The target is the periplasmic divalent cation tolerance protein from Alteromonadaceae.

Target sequence: MSSQFCIVLTTCPTKKQAEKIASELVNLKLAACVQISQPISSFYHWEDEIVTDSEMHLVIKTMSNKLEQAYKLTLSMHPYDIPQWIILDNVSSSESYLNWIKSSLK

Starting binder sequence: QLYYDGNLNDNEFRLFLVLRQLEQSAGDEPAEAVRLRGQLERVLAEAERSGDPAVFEALRRVNRALVNVGDETPAARRRRLALQ

The predicted pose of the binder on its target:
């Protein structure tokens, strides 16, 4: 099977850290594009309380054959021990956009 | 010097990432960054001699600590500590 278009969802606690990871992913051609949100609110349990964090959401546009190295690069830089890494595979897009993704990763 | 061309195996890629980090960020560094850079260089030398997964995990952790020196938020601290 050929490589398929996929999207990875991850977060970072600060814009600086998000931008550093995004820049490296694009520079090494492990992502065609990385979008970084305005800050989001994340709610979760910590020590029996619900805490709220402000963090950046990252949307990584890439191909499935890049996922392993993209993940390892991210782990090498990410401040969390277990960062969010949600893979949406088999993503459909317009033909022209998919072609742009593929050419960006060559 | 390792070049990234997409053909590196897993250990070679991990070494490449550390070498790339060591080549970046020169200049005035806080004392903790200087210490972590020295530690990273020592673990890198051991990783180059050994394929031991534990050494490569230490390499990853020290590299990550250097990358994020001075930038820890309360959220990052909680998520770093949750596994300890």
């Amino acid at each position: 099977m050929s490589s398929q278009f996929c999207i990875v969802l991850t977060t970072c606690p600060t814009k600086k850290q998000a931008e550093k990871i995004a820049s490296e992913l694009v520079n090494l051609k492990l992502a065609a594009c990385v979008q970084i949100s305005q800050p989001i609110s994340s709610f979760y349990h910590w020590e029996d309380e619900i805490v709220t964090d402000s963090e950046m959401h990252l949307v990584i546009k890439t191909m499935s054959n890049k996922l392993e190295q993209a993940y390892k690069l991210t782990l090498s830089m990410h401040p969390y021990d277990i960062p969010q890494w949600i893979i949406l595979d088999n993503v459909s897009s317009s033909e022209s956009y998919l072609n742009w993704i593929k050419s960006s990763l060559k | 010097q390792l070049y990234y061309d997409g053909n590196l195996n897993d250990n070679e890629f991990r070494l490449f990432l550390v070498l790339r980090q060591l080549e970046q960020s020169a200049g005035d560094e806080p004392a903790e960054a200087v210490r972590l850079r020295g530690q990273l260089e020592r673990v890198l030398a051991e990783a180059e001699r050994s394929g031991d997964p534990a050494v490569f995990e230490a390499l990853r952790r020290v590299n990550r600590a250097l990358v994020n020196v001075g930038d820890e938020t309360p959220a990052a601290r909680r998520r770093r500590l949750a596994l300890q």

All structures and binding effects described here are computed predictions, not laboratory measurements.

What does p.Gln21Arg/p.Glu29Arg/p.Arg64Val do to the starting binder, the first baseline?

Prediction: The variant is expected to be a much weaker binder, and the baseline stays. In helix 3, binder Arg64 lies against target Ser76 and His78, hydrogen-bonds to the target's Tyr80 backbone and forms a salt bridge with its Asp81. Binder Gln21 and Glu29 make no lasting contact. The variant cannot be placed reliably on the target, so the contacts do not reveal which mutation or combination is responsible.

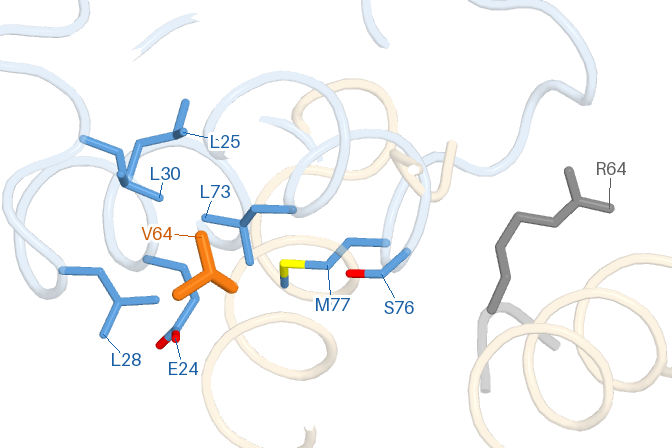
The p.Arg64Val site, overlaid on the baseline pose, with the old side chain gray, the new one orange and target residues, including Ser76 and Met77, blue. Dashes in these pictures mark polar contacts in a single prediction; a bond that most other predictions lack is treated as absent in the text.

How does p.Phe13Lys/p.Leu17Ser/p.Gln24Met, all in helix 1, affect binding?

Prediction: It is predicted to weaken binding greatly. Binder Phe13 rests against target Gln69 and Lys72, binder Leu17 covers target Leu73, and binder Gln24 hydrogen-bonds to target Glu24. No dependable complex emerges after the change. Plausibly, lysine is repelled by target Lys72, serine is too small and polar to cover a leucine, and methionine cannot replace the hydrogen bond.

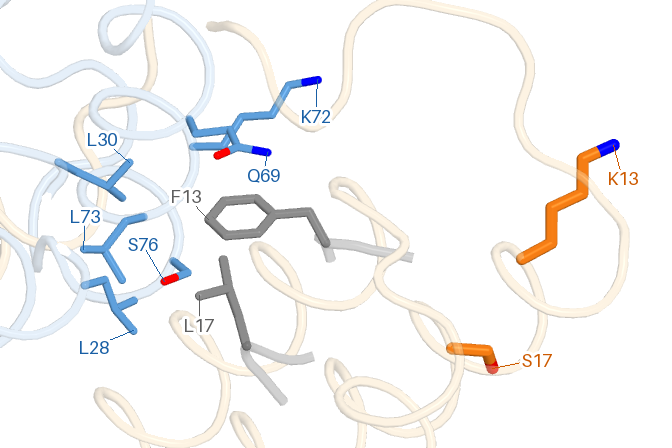
The p.Phe13Lys/p.Leu17Ser sites on the baseline pose, with target Gln69, Lys72 and Leu73.

What follows from p.Asn68Leu/p.Arg78Glu, in helices 3 and 4?

Prediction: A much weaker binder is expected. Binder Asn68 hydrogen-bonds to target Gln17 and the backbone of target Met77. Binder Arg78 engages four target residues, forming a hydrogen bond with Tyr44, packing against Trp46 and Val51, and pairing with Asp53. The variant's position is uncertain, but leucine has no side-chain hydrogen bonds to offer, and glutamate would probably be repelled by the target's aspartate.

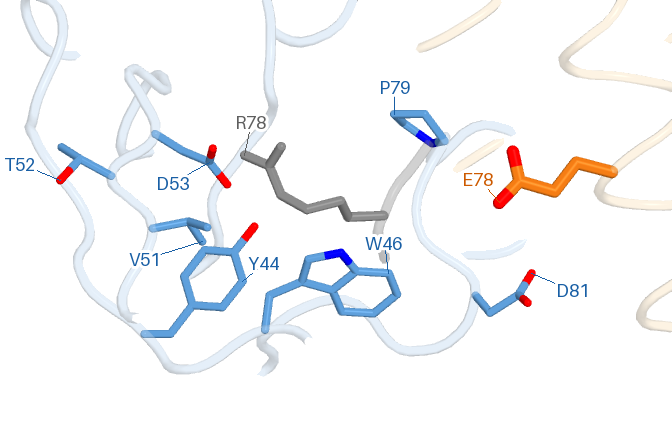
The p.Arg78Glu site on the baseline pose, with target Tyr44, Trp46, Val51 and Asp53.

How does the binder fare with p.Asp10Asn/p.Leu17Tyr/p.Ala82Glu?

Prediction: These mutations are predicted to weaken binding sharply. In helix 1, binder Asp10 forms a salt bridge with target Lys72 and binder Leu17 meets target Leu73, while Ala82, in a binder loop, only grazes target Trp46. The variant has no trustworthy placement. Asparagine removes the charge needed for the bridge, and tyrosine may be too bulky for the leucine's place, though neither is tested alone.

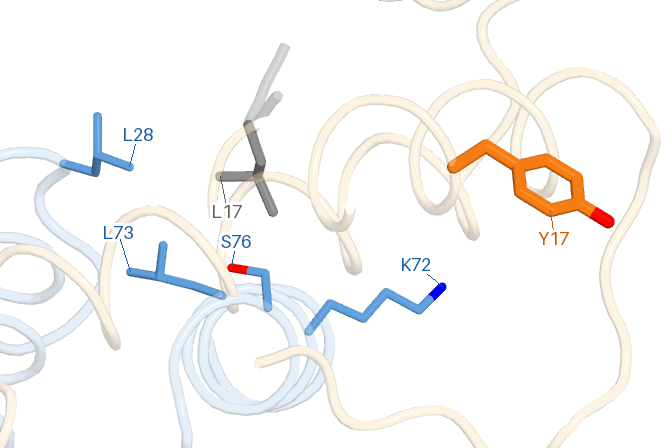
The p.Leu17Tyr site on the baseline pose, with target Leu28, Lys72, Leu73 and Ser76.

What is the effect of p.Gln21Arg/p.Ala31Pro/p.Arg64Val?

Prediction: This variant is expected to be a much stronger binder, and it becomes the baseline. Binder Val64 gives up the salt bridge to target Asp81 and settles against target Ser76 and Met77, a reasonable setting for a small nonpolar side chain. Binder Arg21 brushes target Glu24 and Met77, while position 31, in binder helix 2, has no stable contact before or after. Elsewhere, binder Arg60 gains packing and a hydrogen bond to the backbone at target Leu75, and binder Asp71 gains a salt bridge to target Lys20.

The first trial shares two of these mutations, so the difference lies in adding Pro31, keeping Glu29, or both. Direct contacts do not explain it.

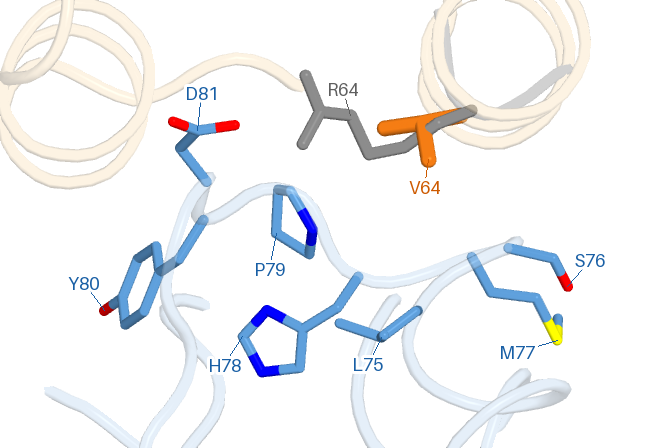
The p.Arg64Val site, with target Leu75, Ser76, Met77 and Asp81.

What happens with p.Arg77Ala/p.Leu81Ala, in helix 4 and the loop after it?

Prediction: Binding is predicted to stay about the same, and the pair is not carried forward. Neither original side chain holds a stable contact, which may be why both can be trimmed. Binder Ala81 lightly touches target Trp46, and binder Arg80 now leans on target Asp81, while the bridge from binder Asp71 to target Lys20 is lost.

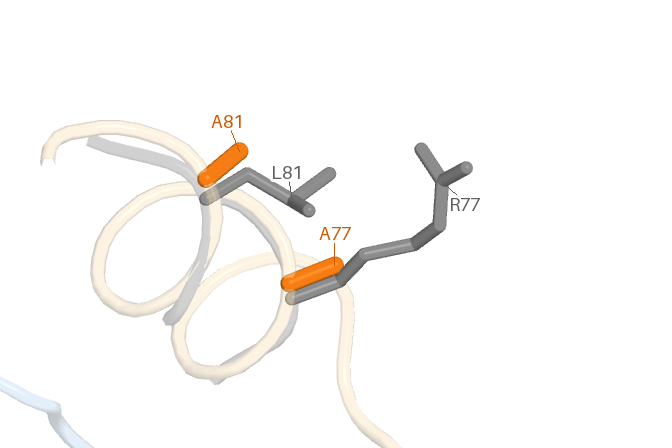
The p.Arg77Ala/p.Leu81Ala sites, with no target residue near enough to be drawn.

How does p.Tyr4Asn/p.Val67Ser/p.Arg78Ser compare with the baseline?

Prediction: It is expected to be a far weaker binder. The binder's loop residue Tyr4 lies on target Leu28 and hydrogen-bonds to target Gln69. Binder Val67, in helix 3, packs against target Met77, and binder Arg78 pairs with target Asp53. No reliable arrangement is found for the variant. Small polar replacements probably sacrifice packing at three separate places, along with a salt bridge.

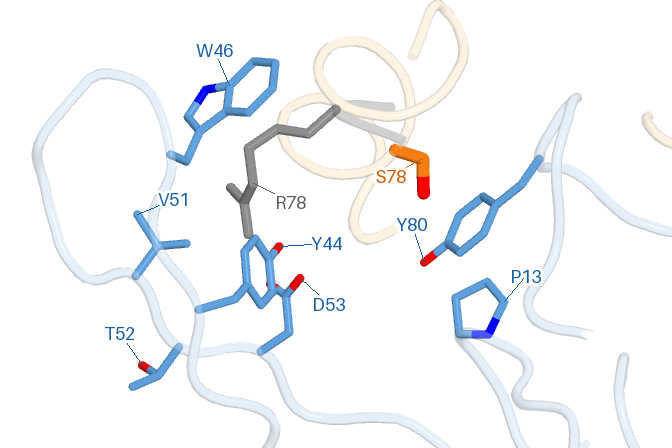
The p.Arg78Ser site, with target Tyr44, Trp46, Val51 and Asp53.

What comes of p.Phe13Asn/p.Arg79Gln?

Prediction: The pair is predicted to weaken binding severely. Binder Phe13 lays its ring against target Gln69 and Lys72. In helix 4, binder Arg79 contacts target Tyr44 and Tyr80 and forms a salt bridge with target Glu55. The new contacts cannot be assigned with confidence, but asparagine lacks the ring's broad surface and glutamine lacks the charge, so either loss could matter.

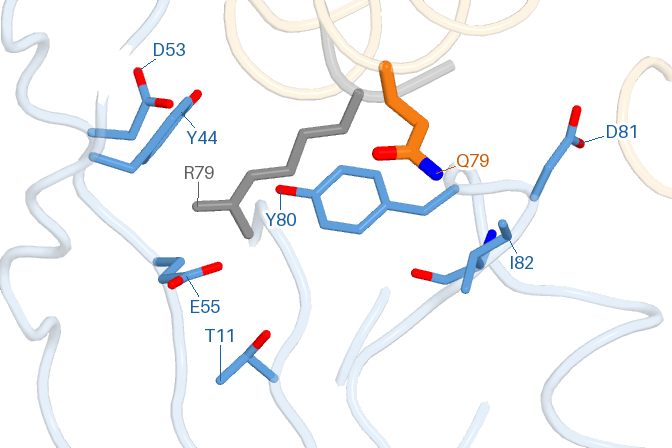
The p.Arg79Gln site, with target Tyr44, Glu55 and Tyr80.

What does p.Leu19Arg/p.Val64Arg/p.Asp71Glu do?

Prediction: The result is expected to be a weaker binder. Binder Arg64 recovers its salt bridge with target Asp81. However, the binder's loop residue Asp71 pairs with both target Lys16 and Lys20, whereas its glutamate replacement pairs only with Lys16. Binder position 19 has no lasting contact in either form. The shorter acid may fit the two lysines better, although this trial does not isolate it.

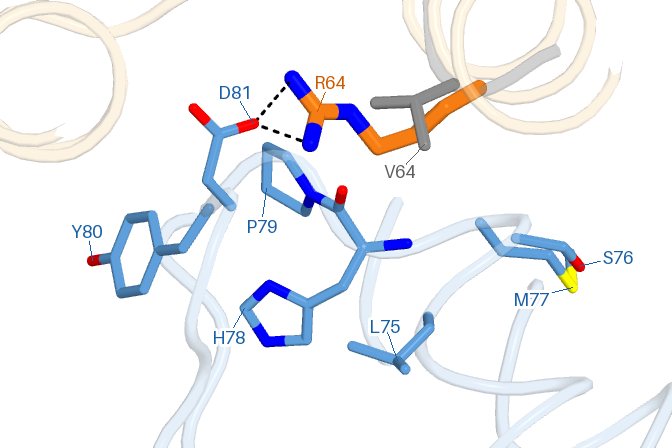
The p.Val64Arg site, with target Ser76, Met77, His78 and Asp81.

How does binding respond to p.Val64Met/p.Arg78Tyr/p.Arg79Trp?

Prediction: This set is predicted to weaken binding greatly. Binder Arg78 and Arg79 lie among the target's aromatic rings, but they also pair with its Asp53 and Glu55. Aromatic replacements cannot make those salt bridges, and methionine may fit less neatly than valine against target Ser76 and Met77. Both ideas are inferences, since the variant finds no convincing position.

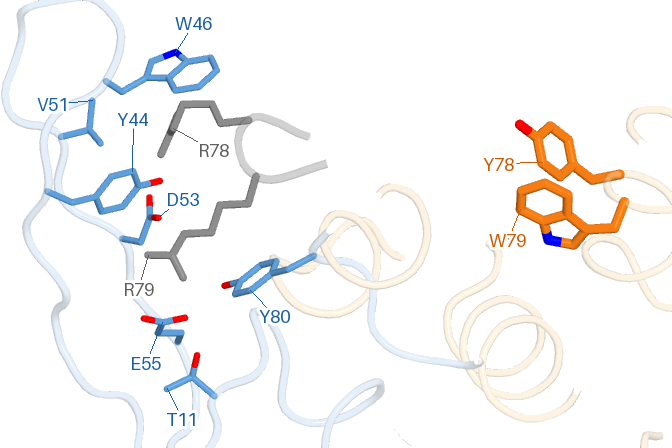
The p.Arg78Tyr/p.Arg79Trp sites on the baseline pose, with target Tyr44, Trp46, Asp53 and Glu55.

What about p.Val64Leu/p.Arg80His?

Prediction: A much weaker binder is expected. Binder Leu64 keeps valine's contact with target Met77 but loses target Ser76. Binder His80, like the arginine before it, only skims target Pro79 and Asp81. Binder Arg60 loses its hydrogen bond to the target's Leu75 backbone, although binder Asn63 gains one to the target's Ser76 backbone. Leucine's different shape may reseat helix 3, but an effect of histidine cannot be excluded.

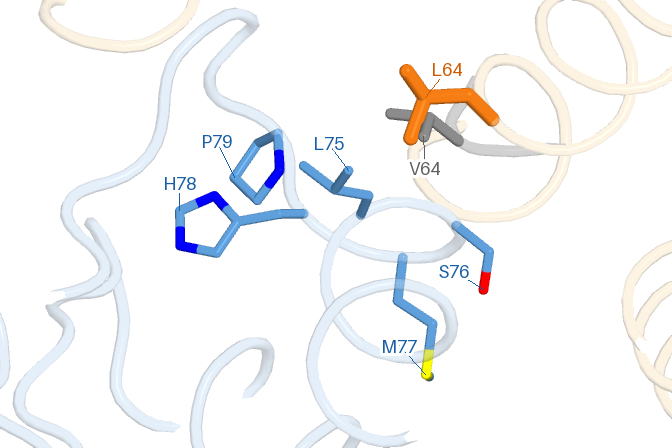
The p.Val64Leu site, with target Leu75, Ser76 and Met77.

Where does p.Arg20Asn/p.Arg21Asn/p.Arg61Lys leave the binder?

Prediction: It is expected to be a far weaker binder. In helix 1, binder Arg20 forms a salt bridge with target Glu24 and lies along target Leu28, whereas asparagine manages only a hydrogen bond to that glutamate. Binder Asn21 loses arginine's light contacts, and binder Lys61, in helix 3, does not keep the bridge to target Asp81. The link from binder Asp71 to target Lys20 also goes. Losing these charge pairs together is a likely cause.

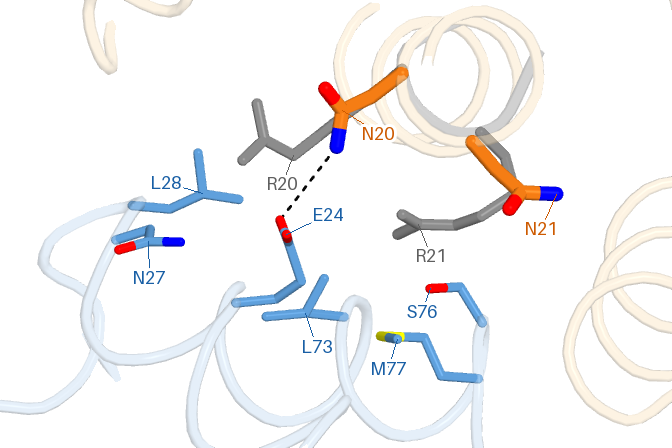
The p.Arg20Asn/p.Arg21Asn sites, with target Glu24, Leu28 and Met77.

What results from p.Gly6Ala/p.Arg21Pro/p.Asp71Leu?

Prediction: Together they are predicted to weaken binding sharply. The binder's loop residue Gly6 just reaches target Gln69, and binder Arg21 is similarly peripheral, but binder Asp71 pairs with target Lys16 and Lys20. The variant cannot be positioned with confidence. Leucine offers those lysines no charge, and proline, lacking a backbone amide hydrogen, may distort helix 1.

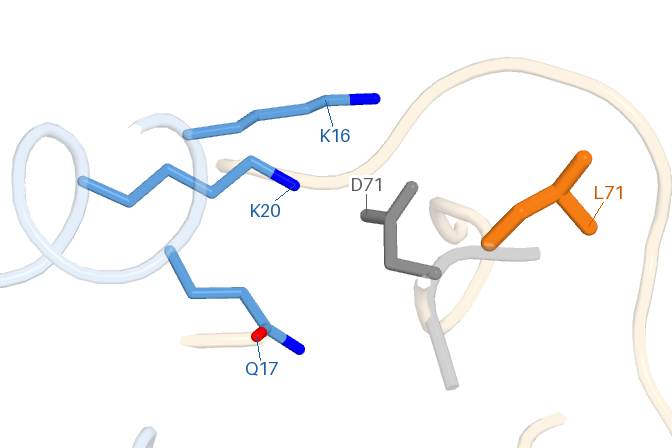
The p.Asp71Leu site on the baseline pose, with target Lys16, Gln17 and Lys20.

How does p.Glu29Arg/p.Leu81Ala, at two loop positions, affect the binder?

Prediction: The pair is predicted to strengthen binding, and both mutations join the baseline. Binder Ala81 rests against target Asp81, where leucine has no stable contact, while binder Leu83 leaves target Ile82. Binder position 29 makes no lasting contact with either charge. Alanine may let the loop sit closer, but it brings no predicted gain when paired with p.Arg77Ala, so it cannot take the credit alone.

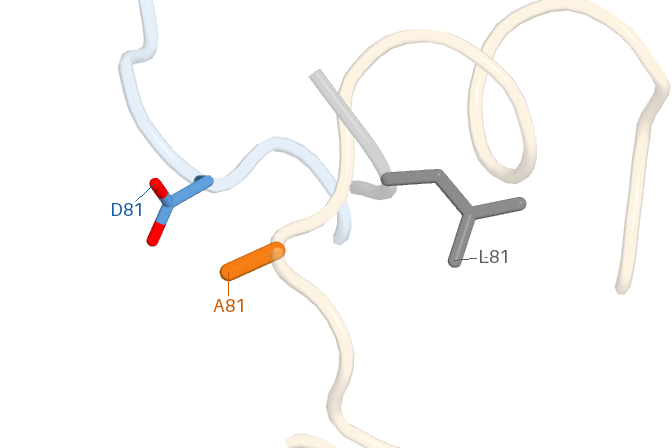
The p.Leu81Ala site, with target Asp81.

What does p.Arg21Pro/p.Arg80Lys do to this baseline?

Prediction: The variant is expected to be a much weaker binder. Binder Pro21 loses a faint contact with target Met77, while binder Lys80 grazes target Pro79 and Asp81 as arginine does. Along helix 1, binder Gln24 loses its hydrogen bond to target Glu24, and binder Asp10 stops packing against target Lys72. Despite new contacts with target Ser76 and Pro79, the pattern suggests that proline disturbs the helix.

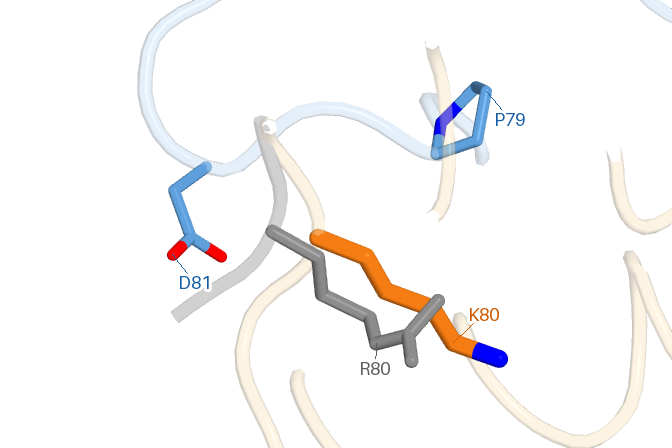
The p.Arg80Lys site, with target Pro79 and Asp81.

How does p.Phe13Ile/p.Arg21Ser/p.Arg61Lys fare?

Prediction: It is predicted to weaken binding greatly. Binder Ile13 keeps the contact with target Gln69 but trades target Lys72 for Leu73. Binder Ser21 and Lys61 lose slight contacts with target Met77 and Asp81. Some new packing appears elsewhere, but binder Tyr4 and Gln24 lose their hydrogen bonds. Replacing a flat ring with a branched side chain may shift helix 1, though the two lost arginines could also contribute.

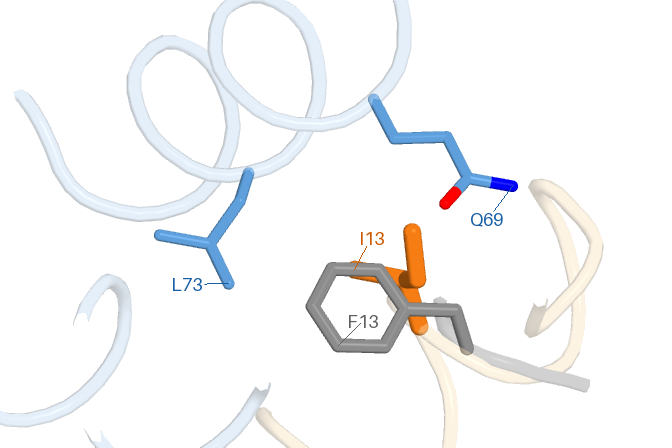
The p.Phe13Ile site, with the old binder laid onto the new pose beside target Gln69 and Leu73.

What happens with p.Leu8Tyr/p.Arg78Phe?

Prediction: A far weaker binder is expected. The binder's loop residue Leu8 hydrogen-bonds through its backbone to target Gln69, which tyrosine merely brushes. Binder Phe78 keeps none of arginine's contacts with target Tyr44, Trp46, Val51 and Asp53. The binder shifts, and its Arg79 loses the salt bridge to target Glu55. This patch appears to need charge and hydrogen bonding as well as packing.

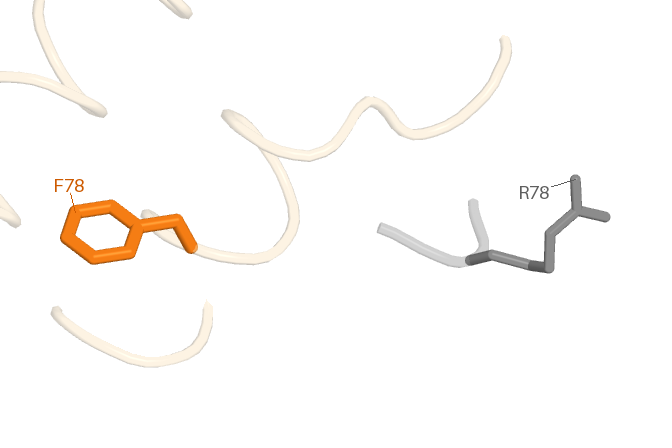
The p.Arg78Phe site, with the old binder laid onto the new pose and no target residue near enough to be drawn.

What is the effect of p.Leu8Tyr/p.Arg21Leu?

Prediction: This pair is predicted to weaken binding. Binder Tyr8 again lacks the backbone hydrogen bond to target Gln69, and binder Leu21 loses the light touch on target Met77. A new hydrogen bond from binder Asn63 to the target's Ser76 backbone apparently does not compensate. The decline is milder than in the preceding trial, which shares p.Leu8Tyr, suggesting that p.Arg78Phe costs more than p.Arg21Leu.

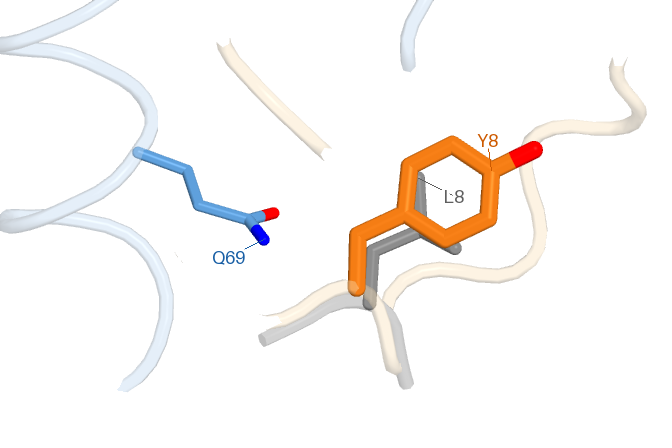
The p.Leu8Tyr site, with target Gln69.

The best design overall carries p.Gln21Arg/p.Glu29Arg/p.Ala31Pro/p.Arg64Val/p.Leu81Ala. It is expected to be a much stronger binder than the start, and its interface is modelled with confidence. It contains all three mutations from the first trial, showing how much a predicted effect can depend on the rest of the sequence.

Final binder sequence: QLYYDGNLNDNEFRLFLVLRRLEQSAGDRPPEAVRLRGQLERVLAEAERSGDPAVFEALRRVNVALVNVGDETPAARRRRAALQ

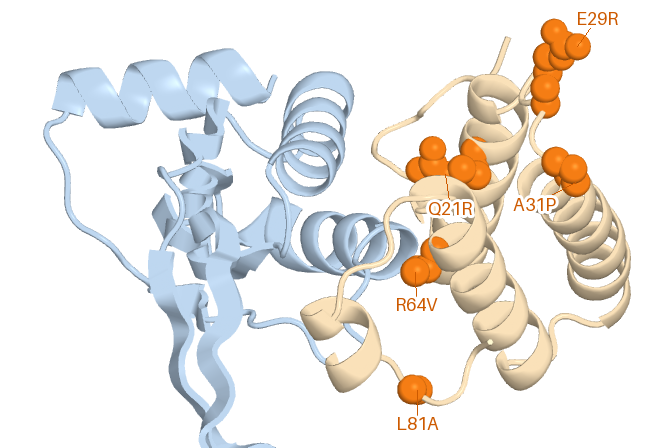
The whole final complex, with the target pale blue, the binder pale orange and the side chains that differ from the start as orange spheres.

What does this target want from a binder?

The predictions favor well-placed charges surrounded by close packing. Binder Arg78 and Arg79 pair with target Asp53 and Glu55 beside aromatic rings, and binder Asp71 engages target Lys16 and Lys20. In helix 1, binder Asp10 and Arg20 pair with target Lys72 and Glu24, flanking the binder's aromatic Phe13 and aliphatic Leu17. In helix 3, compact valines at binder positions 64 and 67 suit target Met77, with binder Asn68 supplying hydrogen bonds. Arginine at binder position 21 is also favored, although its slight contact does not explain why.

The predictions disfavor neutral or acidic replacements for binder Arg78, neutral ones for Arg79, polar residues at the binder's packing positions, larger side chains at its position 64, and proline within helix 1. Because every trial combines mutations, these preferences are inferences about each position rather than isolated effects.